# Minibinder design against integration host factor subunit beta

The target is integration host factor subunit beta from an unclassified Candidatus Accumulibacter, a subunit of a bacterial DNA-bending protein. The site is a mostly helical surface that mixes nonpolar and acidic side chains.

Target sequence: MTMTMKTNDLIDLTTRITGIPEVFVRDAIETALLVIIDALAEDETVKLRGLGKFSVRRRLPMLGVIPGGELECSIKGPRVPHFSGAEKLQAELNLRRGG

Starting design, a helical minibinder of 94 residues: HKRTRTMYRVYMKQSEKNAAYLREALEPGASAEKRRNAIEMAERYLPGFERLIAALKEAAGESGGEDRESFERAVREAEERQRLFQRLLARLRA

Predicted complex (target, then binder):
């Protein structure tokens, strides 16, 4: 069974830890996510200390065929999000904390 | 003025969800706790409109042409949303 933390789970856990009413935790977290999305949509890099860096990259160009059978070589690939984990995060993952 | 545009787009989008929350708190079945939280949310959100509008006006004054028109339009839209929140808060307090 694969466990996945969804946005609502993150909000709920944060609410329980902080003791702040759920609606305010939800507003803050959703707003932060929208800021990240907006920055990435504008080709800005988002670096979060201790976690990592979000950026936008293009996948490899794809070749296309036009009517008439000729190969067209300059179809650009889609923009995709990319995440690169911070050095501190990688160290944390490998320490195997006893919880 | 990239940060100002981000603030505008995000604030306007999130305020739609927050307005929905305020309207739900005005419904006859809403709990007293939800109403109190809604009042607090509106009270926190209104100063944010003031900050957003001030930033948009500053950006408009520092811009020309289409950029200026874009910021001026954003001011009008933010002011309209601010008035909506003012009305909802007044109803919650009534």
């Amino acid at each position: 069974m694969t466990m996945t933390m969804k946005t609502n789970d993150l909000i709920d856990l944060t609410t329980r830890i902080t003791g702040i009413p759920e609606v305010f935790v939800r507003d803050a977290i959703e707003t932060a996510l929208l800021v990240i999305i907006d920055a990435l949509a504008e080709d800005e890099t988002v670096k979060l200390r201790g976690l990592g860096k979000f950026s936008v990259r293009r996948r490899l160009p794809m070749l296309g065929v036009i009517p008439g059978g000729e190969l067209e070589c300059s179809i650009k690939g889609p923009r995709v999000p990319h995440f690169s984990g911070a050095e501190k995060l990688q160290a944390e993952l490998n320490l195997r904390r006893g919880g | 003025h990239k940060r100002t545009r981000t603030m505008y787009r995000v604030y306007m989008k999130q305020s739609e969800k927050n307005a929905a929350y305020l309207r739900e708190a005005l419904e006859p079945g809403a709990s007293a706790e939800k109403r109190r939280n809604a009042i607090e949310m509106a009270e926190r959100y209104l100063p944010g409109f003031e900050r957003l509008i001030a930033a948009l006006k500053e950006a408009a004054g520092e811009s020309g042409g289409e950029d200026r028109e874009s910021f001026e339009r954003a001011v009008r839209e933010a002011e309209e949303r601010q008035r909506l929140f003012q009305r909802l808060l007044a109803r919650l307090r009534a």

On the target, Val23, Phe24, Asp27, Glu30, Thr31, Leu34, Val35, Asp38 and Glu42 lie in helices, while Pro21 and Glu44 lie in loops. The binder faces them with its first two helices. All structures and binding effects here are computed, not measured, and may be mistaken. Each candidate is made by mutating the template, the best binder design so far, and is compared with it.

Candidate 1. R9Y and V10T change neighboring positions in helix 1, where Arg9 forms salt bridges with target Asp38 and Glu42, and Val10 rests against target Leu34 and Val35. When the pair is introduced into the template, predicted binding declines sharply. No reliable bound arrangement emerges, so the new contacts are unknown. Removing a positive charge beside two acids and putting a hydroxyl against a nonpolar patch could each be costly, and this candidate cannot separate them.

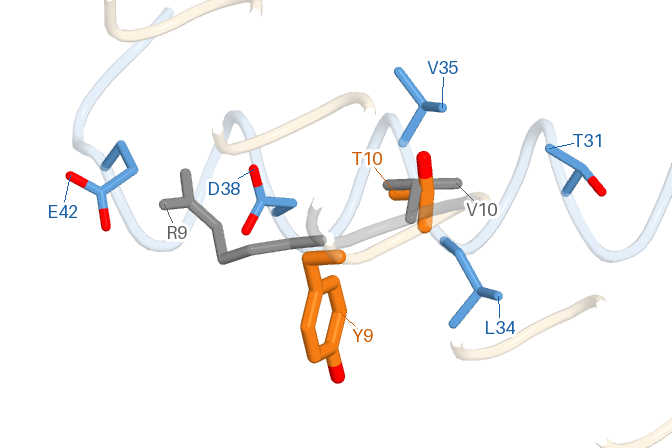
R9Y and V10T near target Leu34, Val35, Asp38 and Glu42, with old side chains in gray, new ones in orange and target residues in blue. Here and below, any dashes link polar atoms that lie close in one sampled model; a bond that most other predictions lack is treated as absent in the text.

Candidate 2. N37L replaces a helix 2 asparagine that lies against target Val23. Versus the template, it is predicted to bind better. Leu37 now touches target Pro21, and a hydrocarbon side chain probably suits this nonpolar end of the site better than an amide does. N37L becomes part of the template.

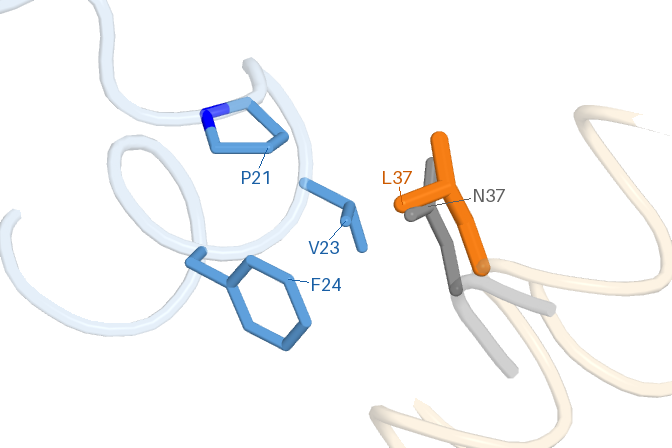
N37L beside target Pro21, Val23 and Phe24.

Candidate 3. V10Q alters only the valine that contacts target Leu34 and Val35. Its predicted affinity is far lower than the template's. The model cannot place this binder on the target with confidence. Glutamine is longer and more polar than valine, and probably fits poorly against two aliphatic side chains. A change at position 10 is thus enough by itself to upset the modelled interface.

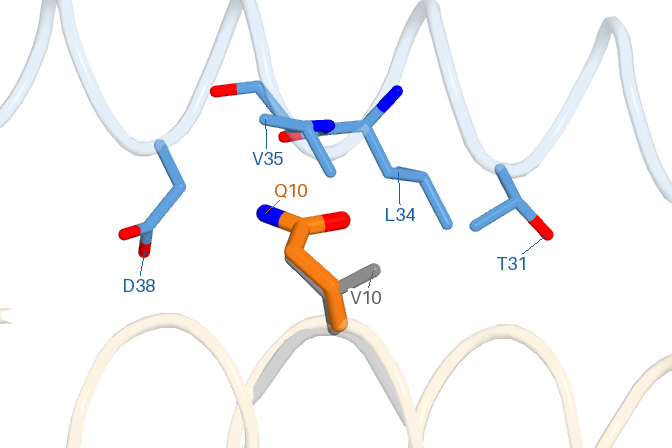
V10Q, laid onto the template's pose, near target Thr31, Leu34, Val35 and Asp38.

Candidate 4. K2R and Y21F affect opposite ends of helix 1, where Lys2 lies against target Glu42 and Tyr21 against target Val23. The pair's computed effect on binding is neutral, and the template stays as it is. Arg2 only grazes target Glu44, Phe21 keeps the contact with target Val23, and binder Met41 loses touch with target Phe24. Both mutations preserve the basic chemistry, one a charge and the other a ring, which suggests the tyrosine hydroxyl is dispensable.

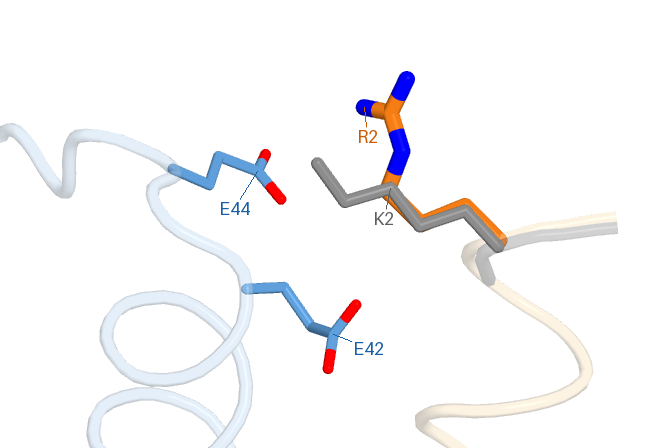
K2R beside target Glu42 and Glu44.

Candidate 5. Y21L puts a branched aliphatic side chain in place of the ring that touches target Val23. With this mutation in the template, predicted binding falls steeply. Leu21 still reaches target Val23, while binder Met41 parts from target Phe24. That loss also occurs in candidate 4, so the contacts do not explain the difference. One inference is that a broad, flat ring fills this space or supports nearby side chains in a way leucine cannot.

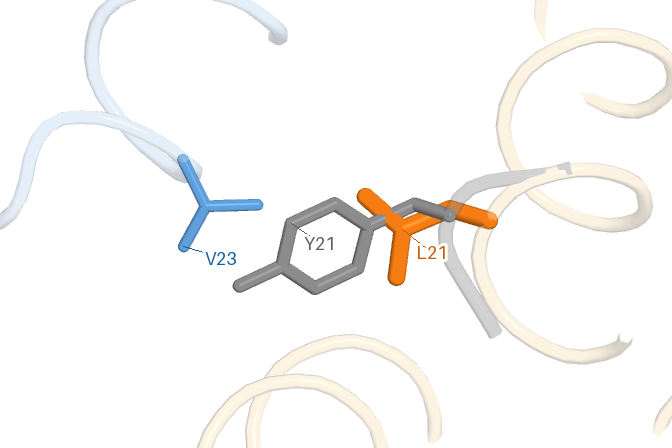
Y21L next to target Val23.

Candidate 6. P47A replaces a helix 2 proline that has no lasting contact with the target. The candidate is expected to bind better than the template. Ala47 does not engage the target either, but binder Leu37 adds contacts with target Val23 and Phe24, and binder Lys17 regains a salt bridge with target Glu30 seen in the starting design. Proline lacks the backbone NH needed for helical hydrogen bonding, so alanine may give a more regular helix that presents its side chains better. P47A is carried forward.

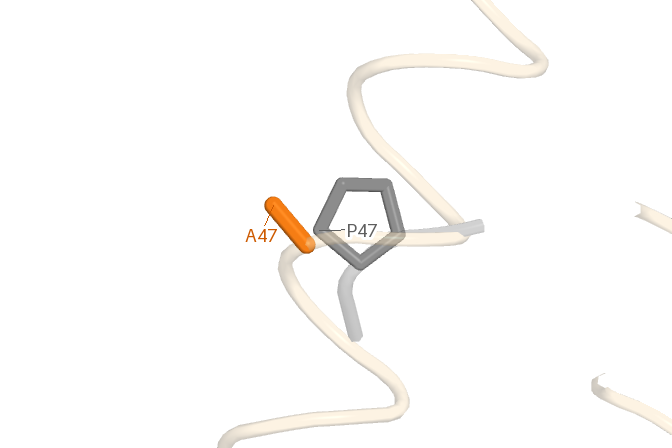
P47A, with no target residue close enough to be drawn.

Candidate 7. E79Q removes a negative charge from helix 3, at a position with no steady target contact. Predicted affinity is similar to the template's. Gln79 also stays off the interface, and this charge is probably too remote to matter, even with an acidic site. The mutation is not kept.

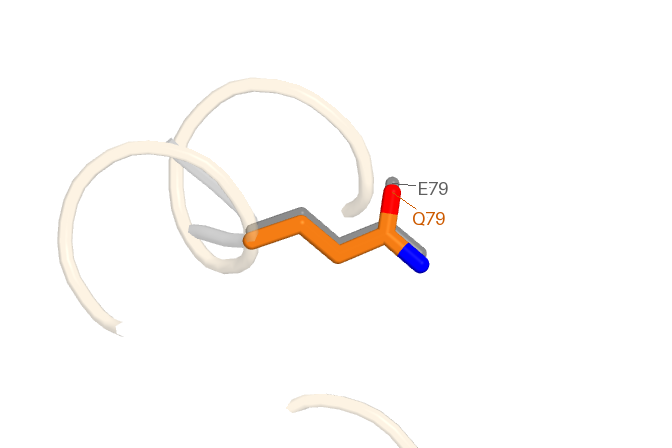
E79Q, with no target residue within drawing range.

Candidate 8. M7F and Y11H change two helix 1 residues, neither of which consistently touches the target. Their joint effect on modelled binding is favorable. Phe7 and His11 make no steady target contact either, so direct interactions do not account for the gain. They may adjust how helix 1 sits against the rest of the binder, though neither can be credited individually. Both enter the template.

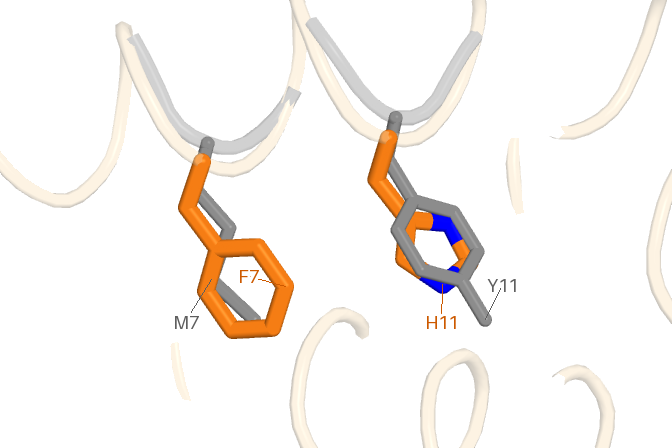
M7F and Y11H, with no target residue near enough to be shown.

Candidate 9. R3K and T6F sit early in helix 1, where Arg3 forms a salt bridge with target Glu44, and Thr6 touches and hydrogen-bonds to target Asp38. Once both are introduced, predicted binding drops heavily. Lys3 holds no steady contact, while Phe6 spreads over target Asp38, Ala39, Glu42 and Glu44 without the hydrogen bond. A nonpolar ring may shield these acids from water while offering no polar partner in return, although R3K could share the cost.

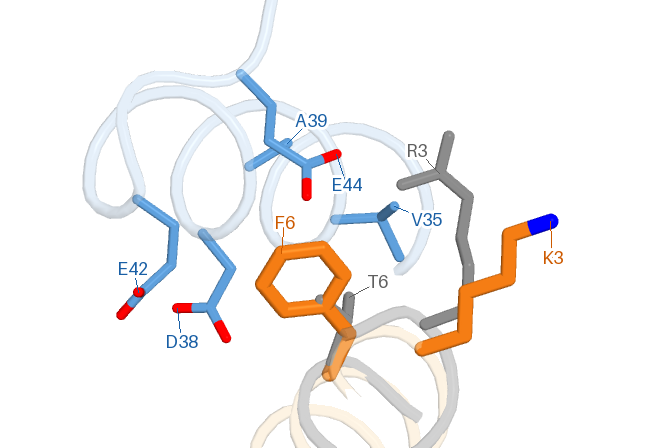
R3K and T6F near target Asp38, Ala39, Glu42 and Glu44.

Candidate 10. E40Q neutralizes a helix 2 glutamate that lies against target Phe24. Versus the template, it is predicted to bind about equally well, and it is not adopted. Gln40 keeps that contact, and new ones appear between binder Lys2 and target Glu44 and between binder Met41 and target Val23. The contact with the ring probably depends on the side chain's shape, which glutamine shares, more than on its charge.

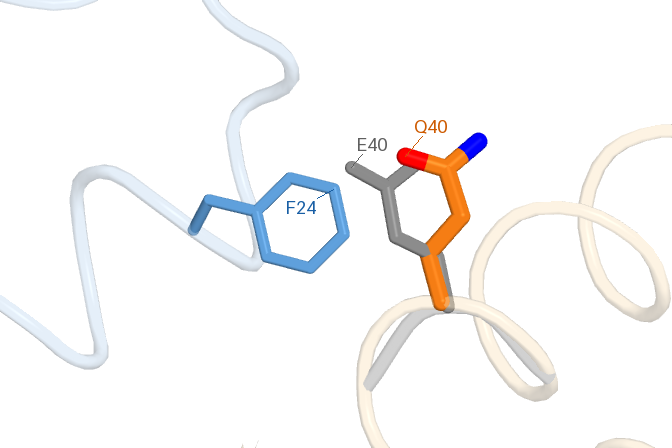
E40Q beside target Phe24.

Candidate 11. V10F places an aromatic ring where valine meets target Leu34 and Val35. Computed affinity is much lower than the template's. Phe10 touches target Leu34 and Asp38 but misses Val35. Binder Lys2 trades its hydrogen bond to the target Glu42 backbone for a salt bridge with Glu44, and binder Met41 reaches target Val23. Binder Thr6 and Gln14 no longer sit snugly against target Asp38 and Thr31, respectively. The ring seems to displace helix 1, suggesting that position 10 must be small as well as nonpolar.

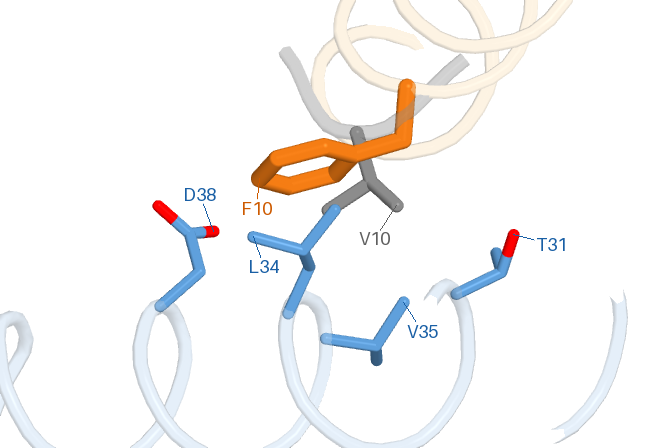
V10F among target Thr31, Leu34, Val35 and Asp38.

Candidate 12. V10H and K13W enlarge two helix 1 residues that both contact target Leu34, with Val10 also touching target Val35. The predicted effect on binding is strongly unfavorable. His10 keeps both contacts and hydrogen-bonds to target Asp38, while Trp13 only brushes target Leu34. Binder Met41 gains target Val23, but binder Thr6 loses its hold on target Asp38 and binder Lys2 loses its backbone hydrogen bond. Crowding at position 10 would fit the previous candidate, though the share due to K13W is unknown.

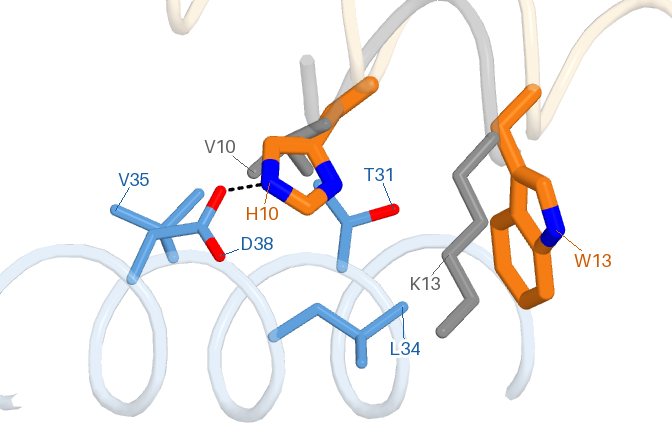
V10H and K13W near target Thr31, Leu34, Val35 and Asp38.

Candidate 13. M41Q swaps the helix 2 methionine lying against target Phe24 for a polar residue of similar length. When it is introduced, modelled binding declines. Gln41 still touches the ring and binder Gln14 gains a hydrogen bond to target Thr31, but binder Arg44 comes away from target Phe24. Methionine's nonpolar thioether is probably a better cover for an aromatic ring than an amide is.

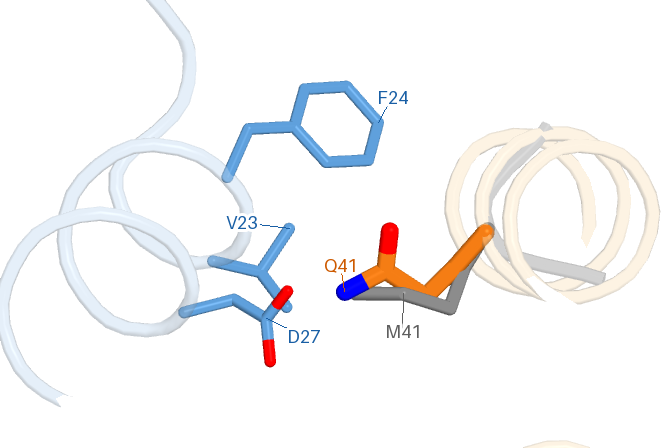
M41Q beside target Val23, Phe24 and Asp27.

Candidate 14. T6R replaces the threonine that hydrogen-bonds to target Asp38. The candidate is expected to bind about as well as the template, which stays unchanged. Arg6 lies against target Asp38 and Ala39 and forms salt bridges with target Asp38 and Glu44. Meanwhile, binder Arg3 loses its own bridge to target Glu44, and binder Lys2 its hydrogen bond to the target Glu42 backbone. The gains and losses appear to cancel. Position 6 can evidently hold a large side chain, perhaps provided it can pair with the acids.

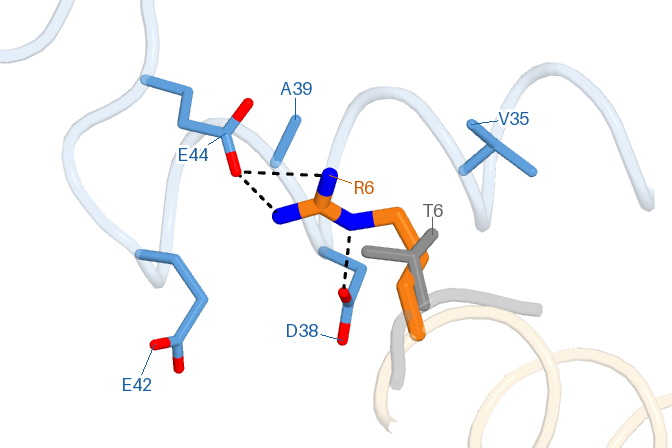
T6R near target Asp38, Ala39, Glu42 and Glu44.

Candidate 15. R9Y and N18F put aromatic residues at two polar positions in helix 1. Arg9 bridges target Asp38 and Glu42, and Asn18 hydrogen-bonds to target Asp27. Predicted affinity is far below the template's. Tyr9 merely rests on target Asp38 and Phe18 skims target Val23, while binder Gln14 adds a hydrogen bond to target Thr31. Losing polar contacts with three target acids is the likely cause. R9Y also features in candidate 1, but with no test of it alone, its own cost remains uncertain.

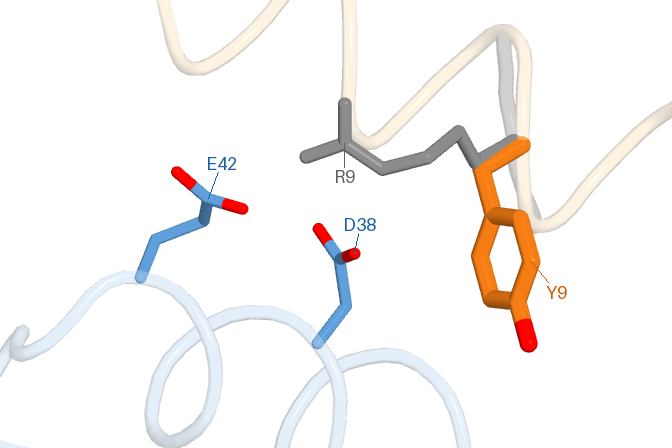
R9Y beside target Asp38 and Glu42.

Candidate 16. R44F replaces the helix 2 arginine that lies against target Phe24. Its computed effect on binding is unfavorable. Phe44 makes no steady target contact, although binder Gln14 gains a hydrogen bond to target Glu30 and binder Met41 touches target Val23. Arginine's long, flexible side chain probably reaches the target ring where a shorter, stiffer one cannot, and its charge may also suit nearby target Asp27.

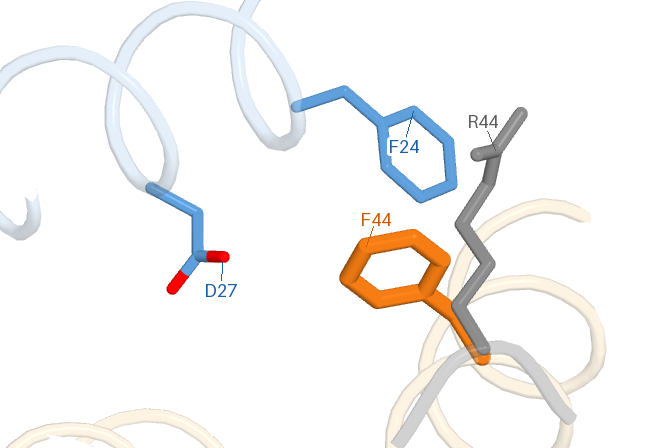
R44F near target Phe24 and Asp27.

The best design overall is candidate 8, which carries M7F, Y11H, N37L and P47A. It is predicted to bind far better than the starting design, and its interface is modelled with confidence.

Final sequence: HKRTRTFYRVHMKQSEKNAAYLREALEPGASAEKRRLAIEMAERYLAGFERLIAALKEAAGESGGEDRESFERAVREAEERQRLFQRLLARLRA

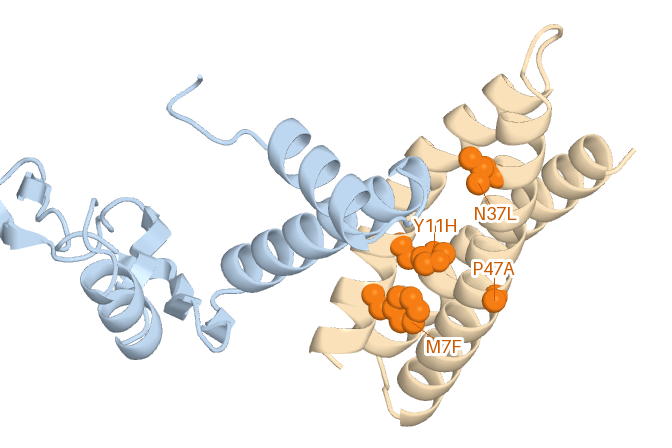
The final complex, with the target in pale blue, the binder in pale orange and side chains that differ from the start as orange spheres.

The predictions favor a binder that covers two nonpolar patches and supplies polar partners for the acids around them. At target Leu34 and Val35, they favor a small, nonpolar Val10, flanked by binder Lys13 and Gln14. At target Pro21, Val23 and Phe24, they favor nonpolar Leu37 and Met41, an aromatic ring at binder position 21 and the long reach of Arg44, with glutamate or glutamine at position 40.

For target Asp38, Glu42 and Glu44, the modelled partners are basic or hydrogen-bonding side chains at binder positions 2, 3, 6 and 9. Binder Lys17 pairs with target Glu30, while binder Gln14, Asn18 and Tyr45 hydrogen-bond to target Asp27. Away from the contact surface, the predictions favor alanine over proline at position 47, and Phe7 together with His11. They argue against bulky or polar residues at position 10, leucine at 21, an amide at 41, phenylalanine at 44 and, less certainly, aromatic rings in place of the polar residues that meet the target's acids.